Q: The target is human UPF0696 protein C11orf68: EDGFTAEHLAAEAMAADMDPWLVFDARTTPATELDAWLAKYPPSQVTRYGDPGSPNSEPVGWIAVYGQGYSPNSGDVQGLQAAWEALQTSGRPITPGTLRQLAITHHVLSGKWLMHLAPGFKLDHAWAGIARAVVEGQLQVAKVSPRAKEGGRQVICVYTDDFTDRLGVLEADSAIRAAGIKCLLTYKPDVYTYLGIYRANRWHLCPTLYESRFQLGGSARGSRVLDRANNVELT

The starting design is a 103-residue minibinder: GSRELKREVRELILKAWLLIFKAMELADKGDVSEAIQVLREAADLFQEAAKLAQKAGDPEMAIKALEMAAWVLEWIAKLLERQGKPDEAKQAKERAEQIKEKE

Where do they meet?

A: Binder helix 1 lays Ile13, Leu14, Trp17, Leu18 and Phe21 along the target helix bearing Ala11, Ala15 and Met18. Helices 2 and 3 help surround that methionine, while binder Lys6 and Arg10 form salt bridges with target Glu58 and Asp19. All structures and binding effects here are computed, so experiments could disagree.

Q: Is binding preserved, improved or reduced following Leu14Ser + Asp28Glu?

A: Greatly reduced, by prediction. Binder Leu14 rests against target Ala11 and Glu12, and Asp28 has a backbone hydrogen bond with target Arg202. After substitution the binder sits differently, with Ser14 grazing target Tyr49 and Pro59 and Glu28 finding no lasting partner. Losing leucine's nonpolar bulk is a plausible cause, though either change could contribute.

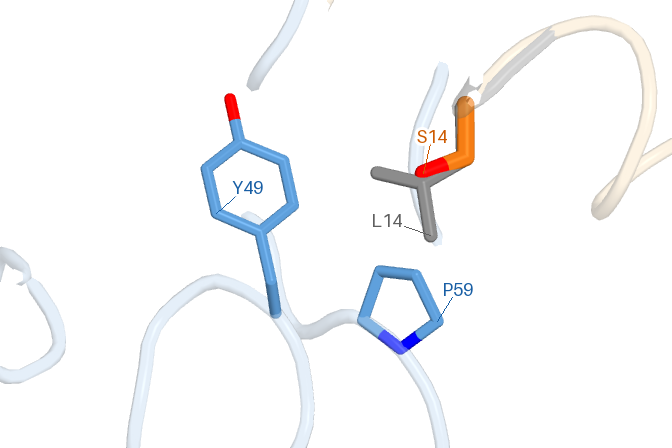
Leu14Ser near target Tyr49 and Pro59, with the old binder overlaid on the new pose, the old side chain gray, the new orange and target residues blue. Here and below, any dashes link polar atoms that lie close in one sampled model; the text follows the consensus of the predictions, so the two can differ.

Q: Suppose Ile13Met + Trp17Met were present. Would this become a poorer binder?

A: Yes, a far poorer one is predicted. Binder Ile13 and Trp17 together cover target Ala11, Met14, Ala15 and Met18, and with two methionines the binder cannot be placed reliably. Flexible chains may be poor replacements for a branched side chain and a broad ring. The start remains the running best.

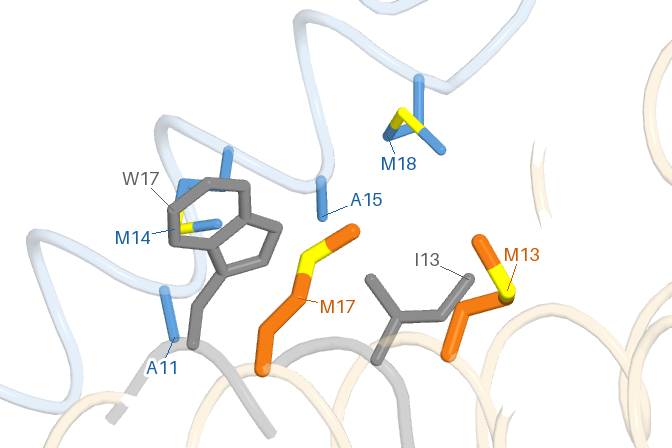
Ile13Met + Trp17Met with target Ala11, Met14, Ala15 and Met18.

Q: Would dropping Arg7Gln + Lys78Arg from the panel mean missing a better binder?

A: Yes, it is predicted to bind better and becomes the running best. Gln7 removes a positive charge near target Lys149. On helix 3, Lys78 only brushes target Glu85, whereas Arg78 forms a salt bridge with it and leans on target Ala82. Binder Trp71 also gains a hydrogen bond to target Gln81. Less repulsion, better charge pairing or both could be responsible.

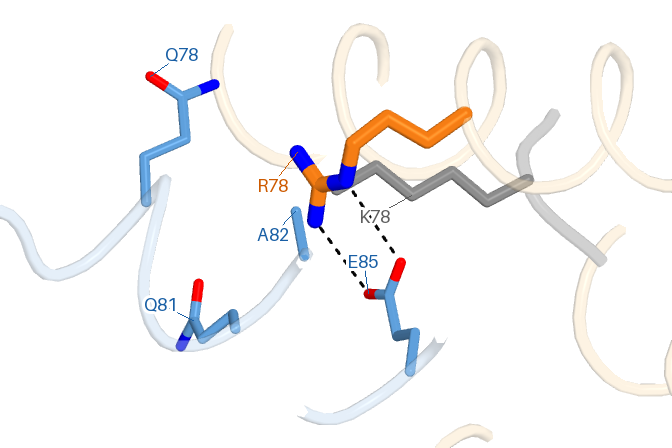
Lys78Arg with target Gln78, Gln81, Ala82 and Glu85.

Q: Say whether Gln7Arg + Glu74Ala raises binding.

A: It doesn't; predicted binding is about flat. Neither residue at position 7 holds a contact. Ala74, on helix 3, gives up glutamate's hydrogen bond to target Gln78, and the Trp71 bond goes too. Binder Arg3 and Asp28 gain contacts with target Pro52 and Arg202, so the lost bonds may be minor or compensated.

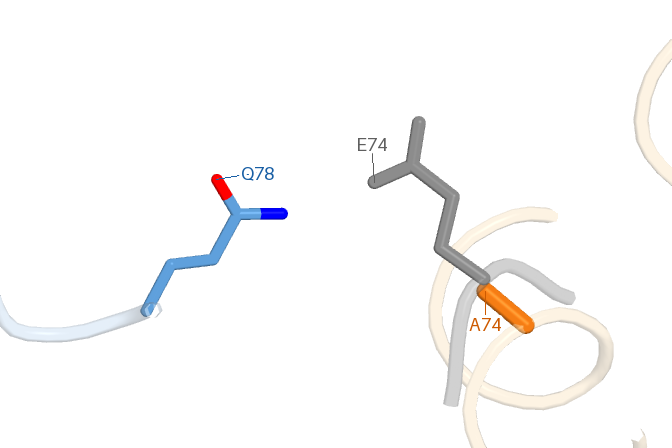
Glu74Ala with target Gln78.

Q: Does Gln7Arg + Phe46Met leave affinity intact?

A: Yes, modelled affinity is essentially intact. Position 7 again has no stable partner. On helix 2, Met46 lies against target Met18 as phenylalanine does, suggesting that this contact needs no aromatic ring. The running best is unchanged.

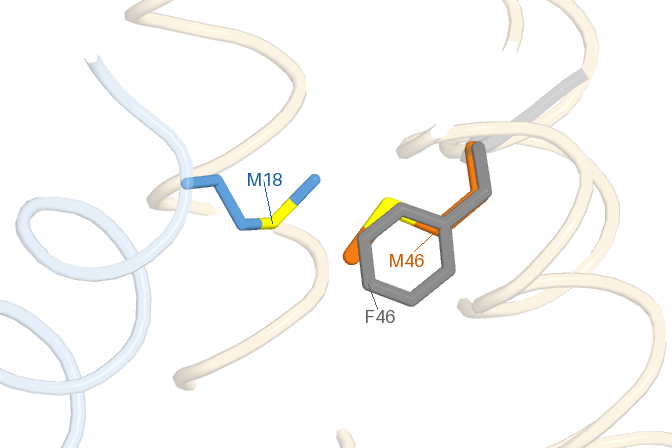
Phe46Met with target Met18.

Q: Is binding preserved, improved or reduced following Met24Ala + Trp71Ser?

A: Reduced, in the predictions. Binder Met24 skims the target's Tyr194 to Gly196 stretch, and Trp71 both presses against and hydrogen bonds to target Gln81. The small replacements keep none of this, and binder Met61 loses target Asp19, although Arg78 adds packing with target Glu85. Shortening both side chains probably leaves too much surface uncovered.

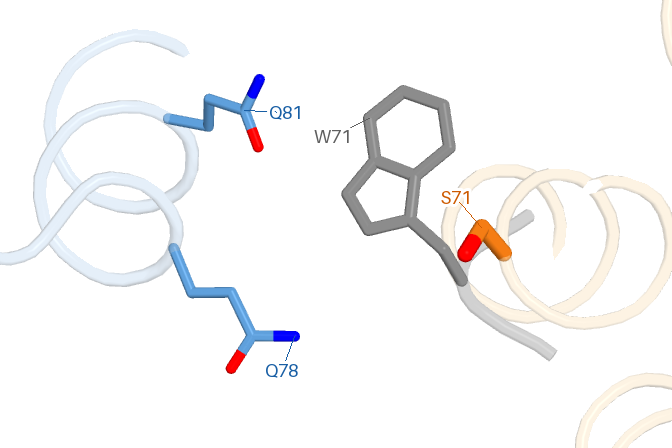
Trp71Ser with target Gln78 and Gln81.

Q: Suppose Gln7Arg + Arg78Met were present. Would the binder be poorer?

A: Yes, slightly poorer by prediction. Met78 keeps the contact with target Ala82 but cannot form the salt bridge to Glu85. Binder Arg7 now meets target Tyr49, and binder Arg82 hydrogen bonds to the Glu85 backbone, which may soften the loss of the charge pair.

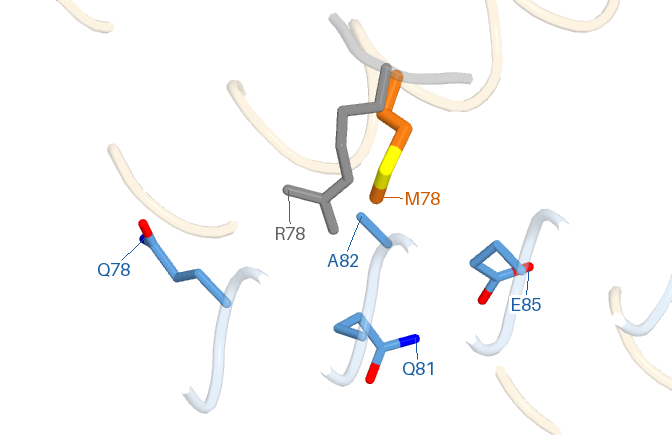
Arg78Met with target Gln78, Gln81, Ala82 and Glu85.

Q: If I drop Gln7Arg + Trp71Phe, do I miss a better binder?

A: Yes, narrowly: predicted binding improves slightly, making this the running best. Phe71 stays against target Gln81 without tryptophan's hydrogen bond. Binder Arg7 contacts target Tyr49 despite the like charge of target Lys149 nearby, and binder Arg3 picks up target Pro52. The added packing may help, but neither substitution can take sole credit.

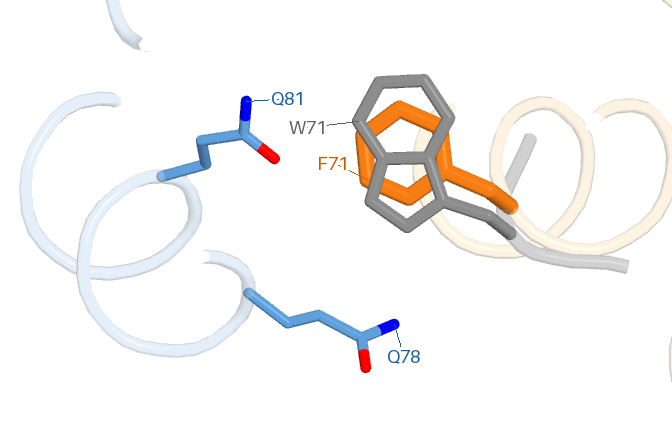
Trp71Phe with target Gln78 and Gln81.

Q: Say whether Glu11Tyr + Phe71Trp raises binding.

A: It doesn't; it lowers predicted binding sharply, and no dependable arrangement of the complex emerges. Beforehand, binder Phe71 touches target Gln81, while Glu11 on helix 1 has no persistent contact. Earlier designs accommodate Trp71, so suspicion falls on Tyr11, but the contacts do not explain the drop.

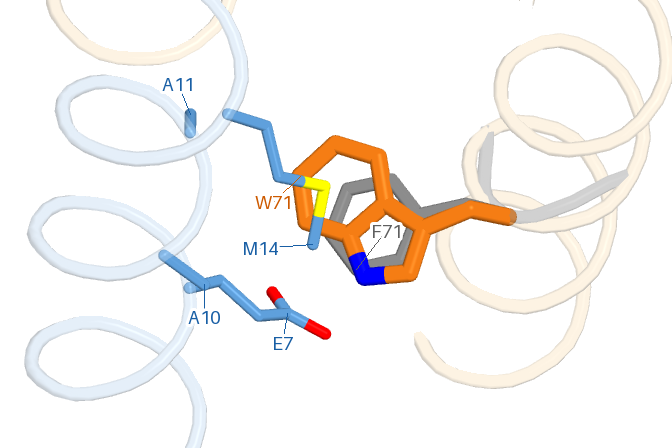
Phe71Trp with target Glu7, Ala10, Ala11 and Met14, the old binder overlaid on the new pose.

Q: Does Lys29Gln + Phe71Trp leave affinity intact?

A: Yes, expected affinity is about the same, and the running best stands. Position 29 on helix 1 has no regular partner either way, while Trp71 regains its hydrogen bond to target Gln81. That bond appears to add little, and tolerance of tryptophan here further implicates Tyr11 in the previous design.

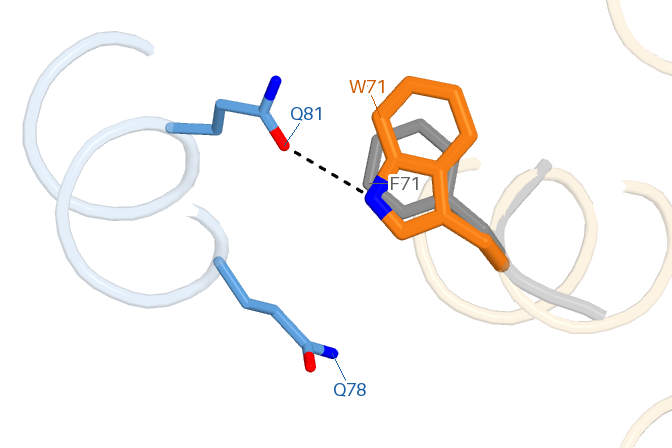
Phe71Trp with target Gln78 and Gln81.

Q: Is binding preserved, improved or reduced following Asp28Asn + Pro59Arg + Phe71Met?

A: Improved, by prediction, and all three enter the running best. Binder Asp28 already engages target Gln88, Arg202 and Trp203. Asn28 keeps these and adds hydrogen bonds to target Trp84 and the backbone of Leu195 and Gly196. Unlike aspartate, its amide can donate to backbone carbonyls, which may suit this pocket. Binder Phe21 and Met24 also gain packing with target Thr193 and Gly196.

On helix 3, neither Pro59 nor Arg59 engages the target. Met71 trades packing with target Gln81 for a glancing touch on Gln78, and binder Glu74 loses its bond to Gln78. Asn28 seems the likeliest contributor, but no design isolates it.

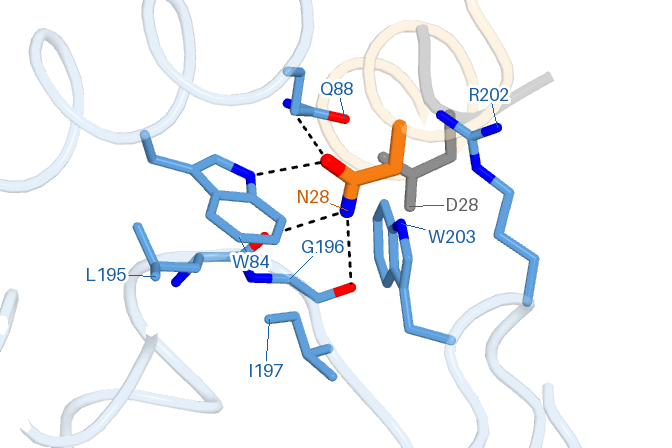
Asp28Asn with target Trp84, Gln88, Leu195, Gly196, Arg202 and Trp203.

Q: Suppose Arg59Thr + Pro86Thr + Glu103Asp were present. Would the binder be poorer?

A: No, it is predicted to be about as good as before, and the running best stays. These positions, on helix 3, helix 4 and the tail, make no sustained target contact before or after. Arg59 therefore seems dispensable.

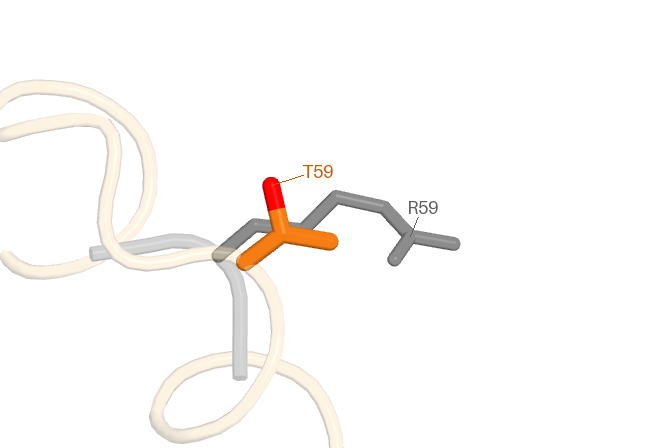
Arg59Thr, with no target residue close enough to draw.

Q: Would dropping Ile13Val + Leu79Arg mean missing a better binder?

A: No, drop it; predicted binding declines steeply. Val13 still touches target Ala15 and Met18, and Arg79 on helix 3 adds a salt bridge to leucine's contact with target Glu85. However, binder Lys6, Trp17 and Phe21 lose target Glu58, Met18 and Thr193, respectively. Binder Arg10 gains packing with target Asp19 but approaches the target's positive Arg48, and binder Lys29 gains a backbone hydrogen bond with target Arg202. Either substitution may disturb the wider fit by more than a new salt bridge repays.

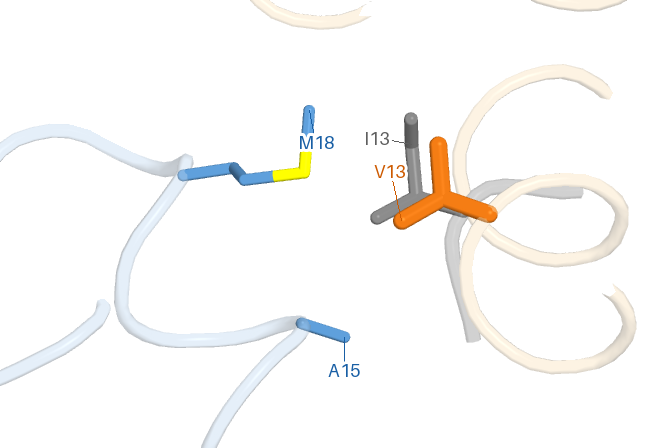
Ile13Val with target Ala15 and Met18.

Q: Say whether Arg10Trp raises binding.

A: It doesn't; computed binding is far weaker. Arg10 on helix 1 pairs with target Asp19 and lies against target Tyr49 and Pro59, whereas with tryptophan the binder's placement is uncertain. This lone substitution shows that the position matters, probably because a bulky neutral ring supplies neither arginine's charge nor its flexible reach.

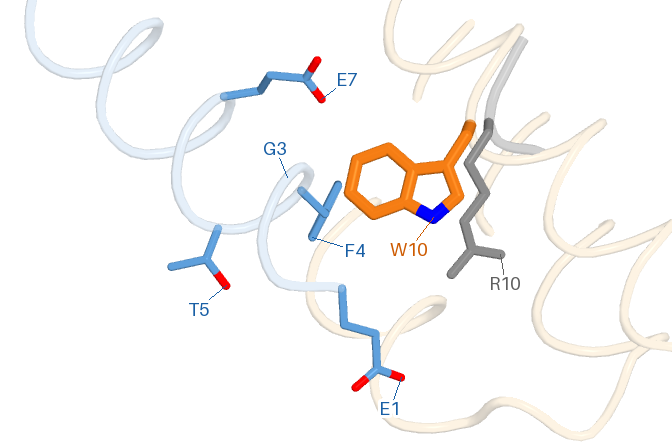
Arg10Trp with target Glu1, Gly3, Phe4, Thr5 and Glu7, the old binder overlaid on the new pose.

Q: Which design is best overall?

A: The one carrying Asp28Asn + Pro59Arg + Trp71Met + Lys78Arg relative to the start. It is predicted to bind far better than the start, with a confidently modelled interface: GSRELKREVRELILKAWLLIFKAMELANKGDVSEAIQVLREAADLFQEAAKLAQKAGDREMAIKALEMAAMVLEWIARLLERQGKPDEAKQAKERAEQIKEKE

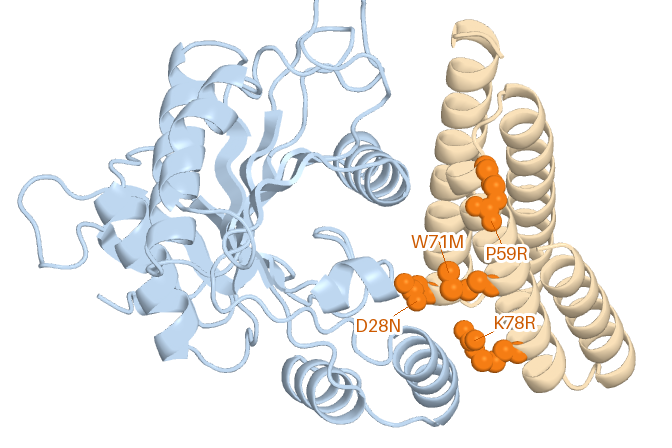
The final complex, with the target pale blue, the binder pale orange and side chains that differ from the start as orange spheres.

Q: What does this target want from a binder?

A: The predictions favor a nonpolar face on helix 1, with Ile13, Leu14, Trp17, Leu18 and Phe21 covering the target's alanine-rich helix. Binder Phe46, Met61, Lys64 and Met68 gather around target Met18, with methionine also tolerated at 46. Around that core, they favor binder Lys6, Arg10 and Arg78 opposite target Glu58, Asp19 and Glu85, and probably an amide at 28 to reach the target backbone at Leu195 and Gly196. Binder position 71 accepts tryptophan, phenylalanine or methionine.

They argue against tryptophan at 10 and, less firmly because the changes come in pairs, against shrinking or reshaping the helix 1 face, trimming both 24 and 71, removing the charge at 78, or placing tyrosine at 11 or arginine at 79.